The target is the FecR C-terminal domain-containing protein from Williamwhitmania taraxaci.

Target sequence: MPNGSKVSFFYREAPLYEVFQEIERQYNVRIQSMGISNRTYTGFFRKGNLKETLDLVCQPMSLTYSIQGRMVTIK

Starting minibinder: MEKFIIPTKEGLFRIWIYGDVAQVIFTDKKTGKKAGAKVEYDEKTGELTIQLIPDKKGKKLDKKVEKLLKKYAKKIKKFFKKVLKKLRKKKQ

The two are predicted to dock like this:
Amino acid sequence: MPNGSKVSFFYREAPLYEVFQEIERQYNVRIQSMGISNRTYTGFFRKGNLKETLDLVCQPMSLTYSIQGRMVTIK
Amino acid sequence: MEKFIIPTKEGLFRIWIYGDVAQVIFTDKKTGKKAGAKVEYDEKTGELTIQLIPDKKGKKLDKKVEKLLKKYAKKIKKFFKKVLKKLRKKKQ
Repeated sequence: MPNGSKVSFFYREAPLYEVFQEIERQYNVRIQSMGISNRTYTGFFRKGNLKETLDLVCQPMSLTYSIQGRMVTIK
Repeated sequence: MEKFIIPTKEGLFRIWIYGDVAQVIFTDKKTGKKAGAKVEYDEKTGELTIQLIPDKKGKKLDKKVEKLLKKYAKKIKKFFKKVLKKLRKKKQ
């Protein structure tokens, strides 16, 4: 949408579980991850589409994700 | 999303571009400390908008990163243009 209503969420050395919880809230999805939730993230995501958000978070962290319905798996 | 790297005397920029927005992570060479920014490119004006990721204890590093991003602005604009050109070709 070109109206500029996008919201950005910024993180400085924040645990990934905090980031994932926000993504779950923003997109009404469930995130499943194993052994990575305590790793720290510095970066941001903006609310737009789920794939953009996951790319912004996962790629700098060298993580991969898959989406199946309302379930996101991050490893 | 496309990754770009700018090595500098002060440290290393890692830049991930998604269309018109980029995530930038700078790692200071001396201290190993990291700072981040959101950088947006406006195709109509050709200008960058820089938003540093807030860090109450990293204020000095944030000012350094902002100055460096402005110094390398032309190179970063070229990265955005490259990404956007690729996206337009795929739409054809």

All structures and binding outcomes here are computed predictions, not measurements.

The K38F + I53L + Y72L mutant is expected to be a weaker binder than the starting design, which remains the current lead. Binder K38 hydrogen-bonds to target S8 and lies against F10 and F44, while binder I53 rests on target F10, T42 and G43. Y72, in the binder's helix, makes no lasting target contact. Phenylalanine cannot supply lysine's hydrogen bond, but the mutant's placement is too uncertain to identify the cause.

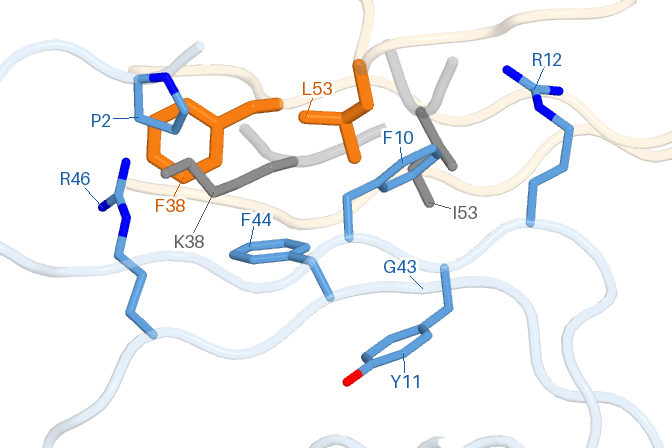
I53L and K38F near target F10, R12, G43 and F44, with old side chains gray, new ones orange and target residues blue. These views use one predicted model apiece and draw its polar contacts as dashes; the discussion ignores those that don't recur across predictions.

Q23N is predicted to boost binding, and this mutant becomes the current lead. The shorter amide, on the binder's third strand, keeps the hydrogen bonds to target Y41 and the backbone of F44 and L56. It still touches F44 but no longer G43. Elsewhere, binder I53 and D62 gain packing and a salt bridge, respectively, with target R12, and binder P54 leaves F10. Asparagine may make the same polar links with a better fit between the chains.

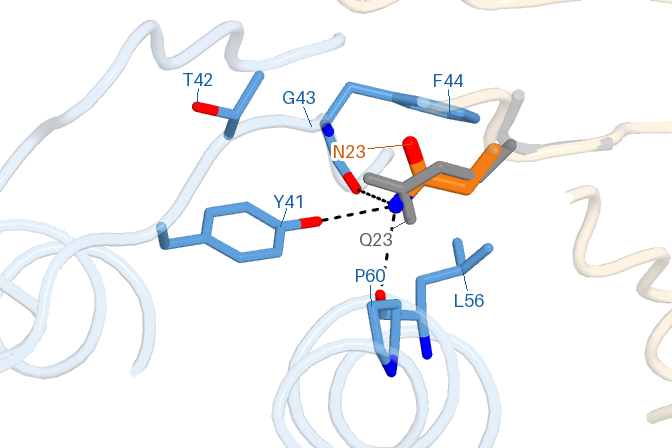
Q23N beside target Y41, G43, F44 and L56.

Computed binding goes down sharply with W16E + K38Y + Q51V. In the current lead, binder W16 covers target Q59 and P60, and binder Q51 sits beside K38 against target F10. Glutamate puts a charge in place of a broad ring that suits the nonpolar proline, and tyrosine removes the lysine that reaches target S8. Either could matter, but the mutant has no reliable modelled position.

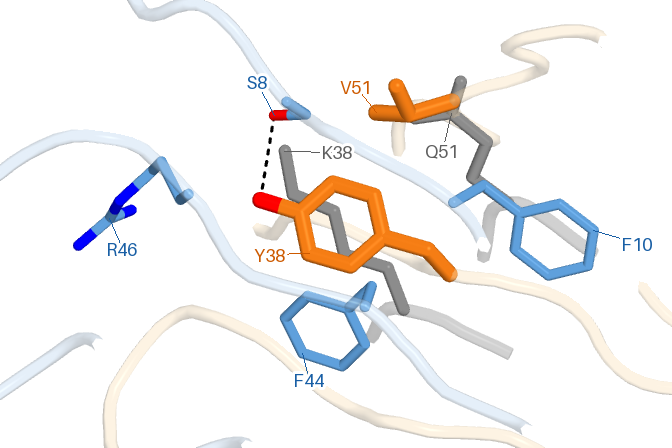
K38Y and Q51V near target S8, F10, F44 and R46.

K34W + A35E + A37Y, on the binder's fourth strand, gives a poorer predicted binder. W34 lies against target E13 and T42, replacing the backbone hydrogen bond from K34 to target R12. E35 forms a salt bridge with R12, which alanine only grazed, and Y37 loses alanine's faint contact with target F44. Meanwhile, binder N23 loses its bond to the target L56 backbone, and binder I53 and D62 release R12. The new contacts apparently fail to make up for those displaced.

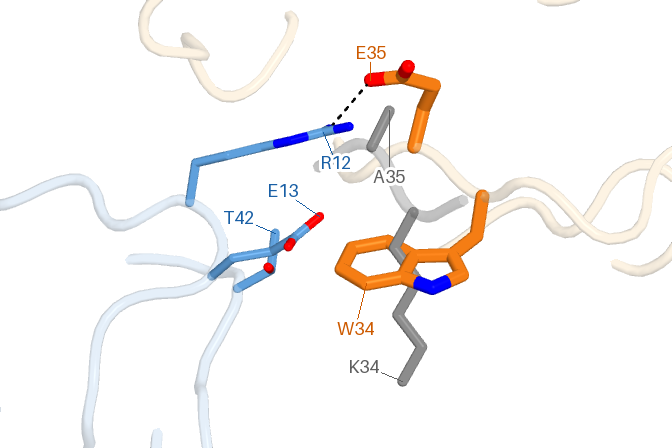
K34W and A35E beside target R12, E13 and T42.

Y18N + I25Y + K91L is computed to be favorable and is carried forward as the current lead. On the binder's second strand, Y18 leaned on target E52 and D55, whereas N18 hydrogen-bonds to that aspartate. On the third strand, Y25 keeps isoleucine's contact with target T42, adds a hydrogen bond to its backbone and reaches P60. Position 91 stays clear of the target. Binder V21 and I53 gain contact with target L56 and T42, respectively, although binder K34, I53 and D62 lose their links to R12 and binder D20 nears the like-charged target E52. The new hydrogen bonds plausibly help, but their contributions cannot be separated.

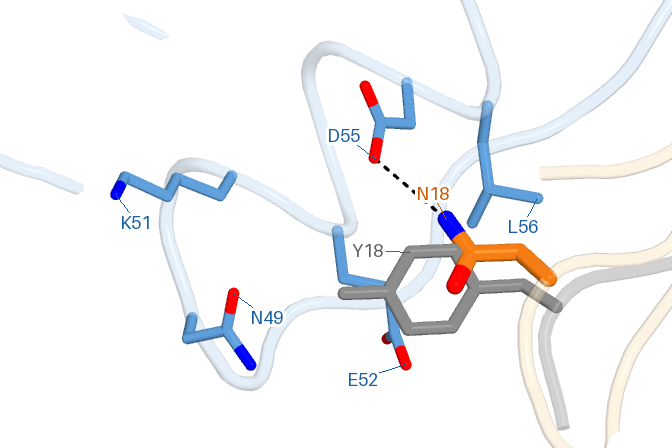
Y18N near target E52, D55 and L56.

Q51E leaves computed binding essentially unchanged and is not retained. Glutamate on the binder's fifth strand lies against target F10 as glutamine does, and binder K34 regains its backbone hydrogen bond to target R12. The similar shapes of the two side chains may matter more here than their charge.

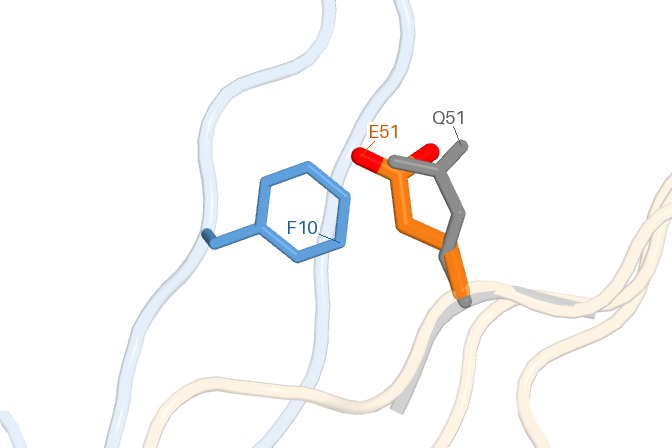
Q51E against target F10.

The Y25V + K38V + D55L mutant is a far poorer predicted binder. Valine is too short to reproduce the reach of binder Y25 toward target P60 or of binder K38 toward target S8, and it has no polar group. Leucine cannot form the salt bridge between binder D55 and target R12. These combined losses may explain why no dependable complex emerges.

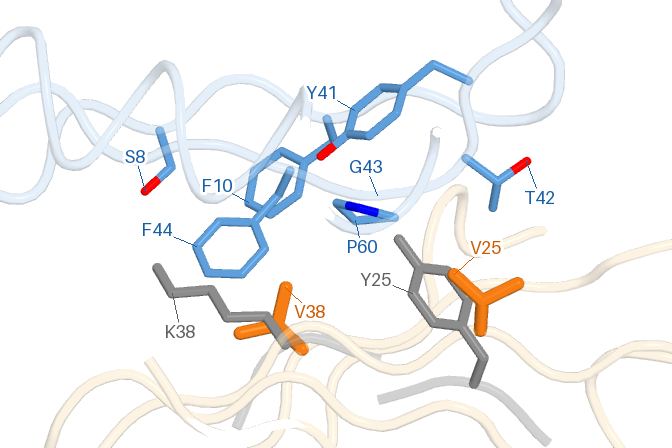
K38V and Y25V near target S8, F10, T42, F44 and P60.

K38E + E40N + Q51R is predicted to diminish binding greatly. The replacements reverse the charge at binder position 38, remove the salt bridge from binder E40 to target R46, and put a long, positive side chain where Q51 meets target F10. The binding arrangement becomes uncertain, so the role of each change is unresolved.

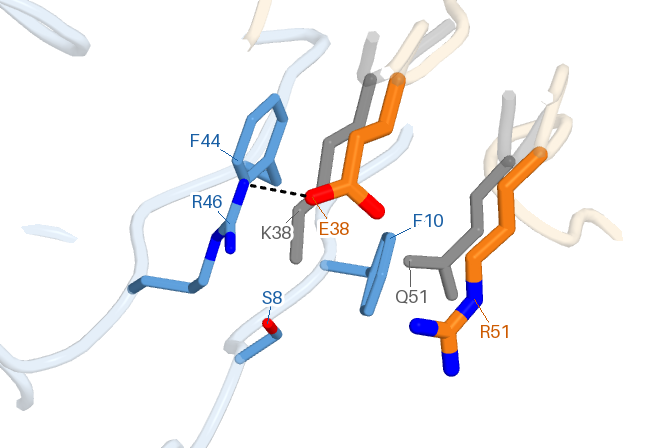
K38E and Q51R near target S8, F10, F44 and R46.

E47D makes no appreciable difference to predicted binding, and the current lead stands. Neither acid at this position on the binder's fifth strand contacts the target consistently. The backbone hydrogen bond from binder K34 to target R12 again returns without evident benefit.

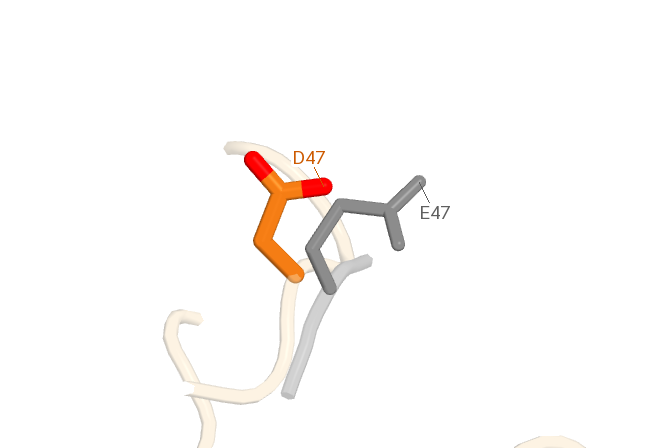
E47D, with no target residue close enough to be drawn.

D20N + E40R + P54S is computed to be strongly unfavorable. Binder D20 and E40 both form salt bridges with target R46 in the current lead, while binder P54 only brushes target R12. Neutralizing D20 would ease its repulsion from target E52, but the mutant removes both acids and places a positive charge near R46. That mismatch is a plausible cause, though the mutant cannot be positioned with confidence.

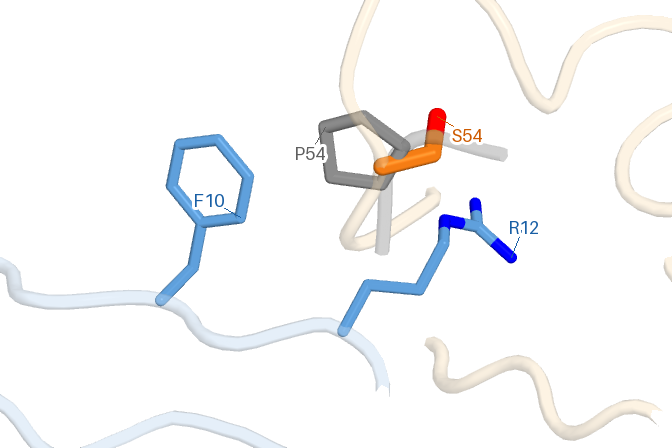
P54S near target F10 and R12.

Computed binding falls steeply for N23Q + I53N + P54L. Binder Q23 keeps the hydrogen bonds of N23 and touches target G43 again. In the loop, N53 still meets target F10 and gains hydrogen bonds with Y11 and R12, but gives up isoleucine's packing on T42 and G43. L54 has no persistent contact. Binder N18 also loses its bond to target D55, V21 leaves target L56, and D20 moves away from target E52. Since Q23N alone is favorable, its reversal probably contributes, perhaps alongside the lost nonpolar packing.

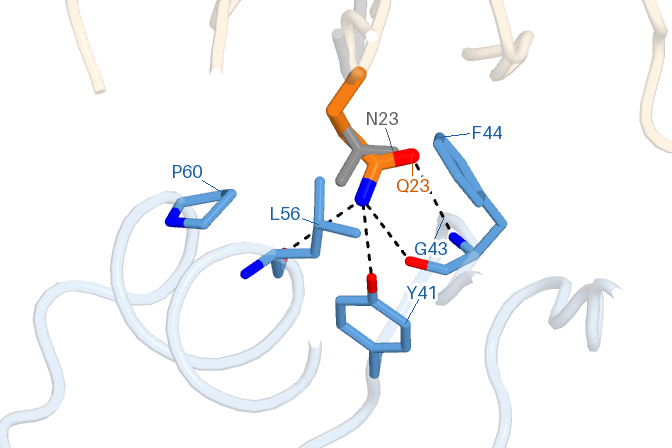
N23Q beside target Y41, G43, F44 and L56.

The L12I + E40Q + K56P mutant is expected to be a stronger binder and takes over as the current lead. Binder Q40 only skims target R46, so the E40 salt bridge is dispensable here, with binder D20 still in place. Binder positions 12, on the second strand, and 56, in a loop, have no regular target contact before or after. Proline might stiffen the loop, but the contacts do not explain the gain.

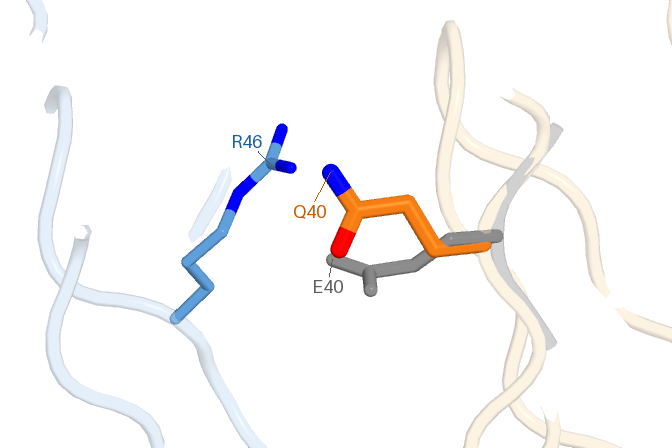
E40Q beside target R46.

Computed binding goes up with I15L + A35V + F79D, which becomes the current lead. Binder position 15 on the second strand and position 79 in the helix stay off the interface, and V35 loses alanine's marginal contact with target R12. No new contact accounts for the result, which may reflect changes within the binder's fold.

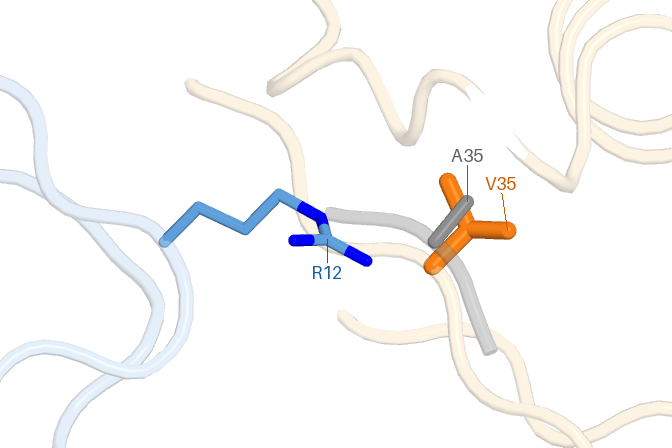
A35V near target R12.

K38W + I53Y + D55A is expected to yield a much weaker binder. W38 still covers target F10 and F44 but lacks the hydrogen bond to S8. Y53 keeps contact with target T42 and G43 and exchanges R12 for F10. Binder A55 scarcely reaches target R12, forfeiting the salt bridge, and binder V21 loses target L56. Larger rings seem unable to compensate for the missing polar links.

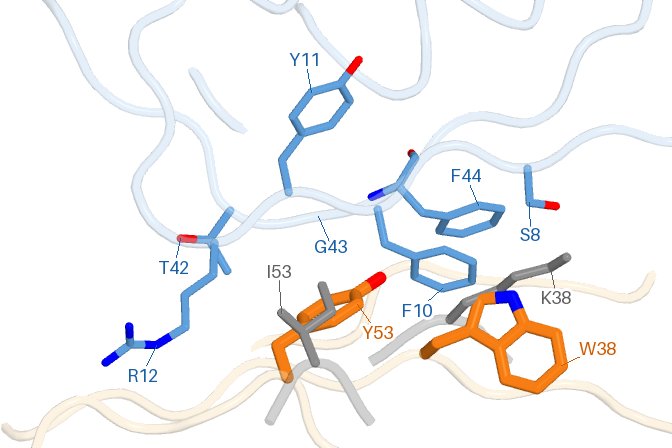
I53Y and K38W near target S8, F10, R12, T42 and F44.

V21T + Q40I + P54R sharply lowers predicted binding. Binder V21 nestles against target F44, R46 and L56, and threonine brings a hydroxyl into this largely nonpolar site. Binder Q40 and P54 have only glancing contacts, but their replacements put a hydrophobic group near target R46 and a positive charge near target R12. With no trustworthy model of the complex, these remain possible causes only.

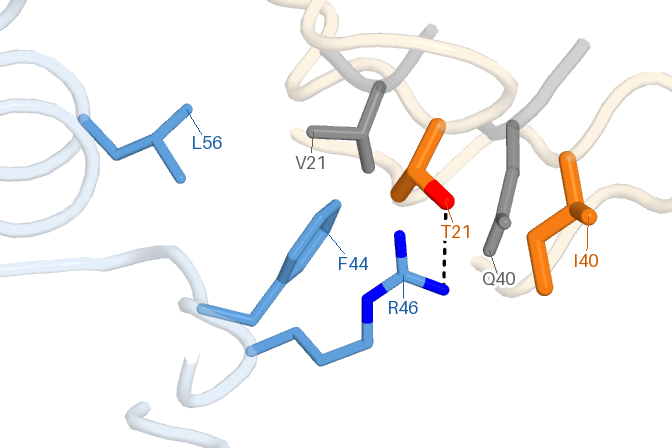
V21T and Q40I near target F44, R46 and L56.

N18Y + D55S + I76L is computed to be unfavorable and is not kept. Binder Y18 again leans on target E52 and D55, in place of asparagine's hydrogen bond. Binder S55 loses the salt bridge and most of its contact with target R12, and binder V21 parts from target L56. Helix position 76 remains away from the target. The lost polar links offer a likely explanation, though neither is tested alone.

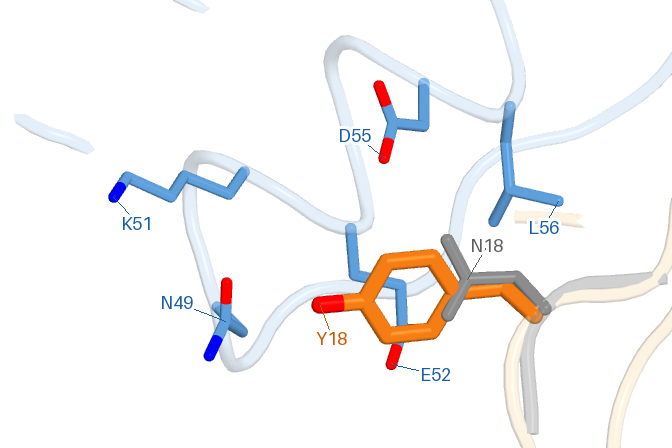
N18Y near target E52, D55 and L56.

The best design overall carries L12I + I15L + Y18N + Q23N + I25Y + A35V + E40Q + K56P + F79D + K91L. It has a confidently modelled interface and is predicted to bind far better than the starting design.

Final sequence: MEKFIIPTKEGIFRLWINGDVANVYFTDKKTGKKVGAKVQYDEKTGELTIQLIPDPKGKKLDKKVEKLLKKYAKKIKKDFKKVLKKLRKKLQ

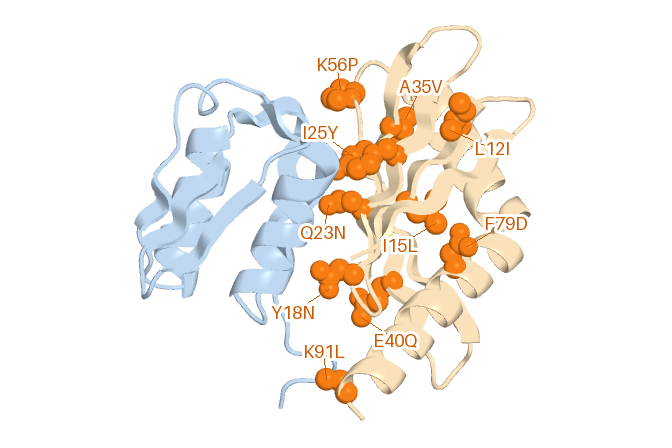
The final complex, with the target pale blue, the binder pale orange and side chains that differ from the start shown as orange spheres.

The predictions favor a binder that combines hydrogen bonds with close packing across the target's strands and neighboring helix. The clearest preference is asparagine over glutamine at binder position 23, bonding to target Y41 and the backbone of F44 and L56. Binder N18 offers a small amide to target D55, and Y25 offers a polar ring to T42 and P60. Nonpolar support comes from binder M1 on target D55, L56 and Q59, W16 on Q59 and P60, V21 on F44, R46 and L56, and I53 on R12, T42 and G43.

The predictions also favor retaining binder K38, whose long chain lies on target F10 and F44 and bonds to S8, and the acids at binder positions 20 and 55, which pair with target R46 and R12. Glutamine or glutamate suits position 51 against target F10, and position 40 tolerates neutral glutamine. Changes to avoid include replacing K38 or I53, removing those acids, adding positive charge near the target's arginines, and making W16 or V21 more polar. These cautions rest on combined replacements, so each individual effect remains an inference.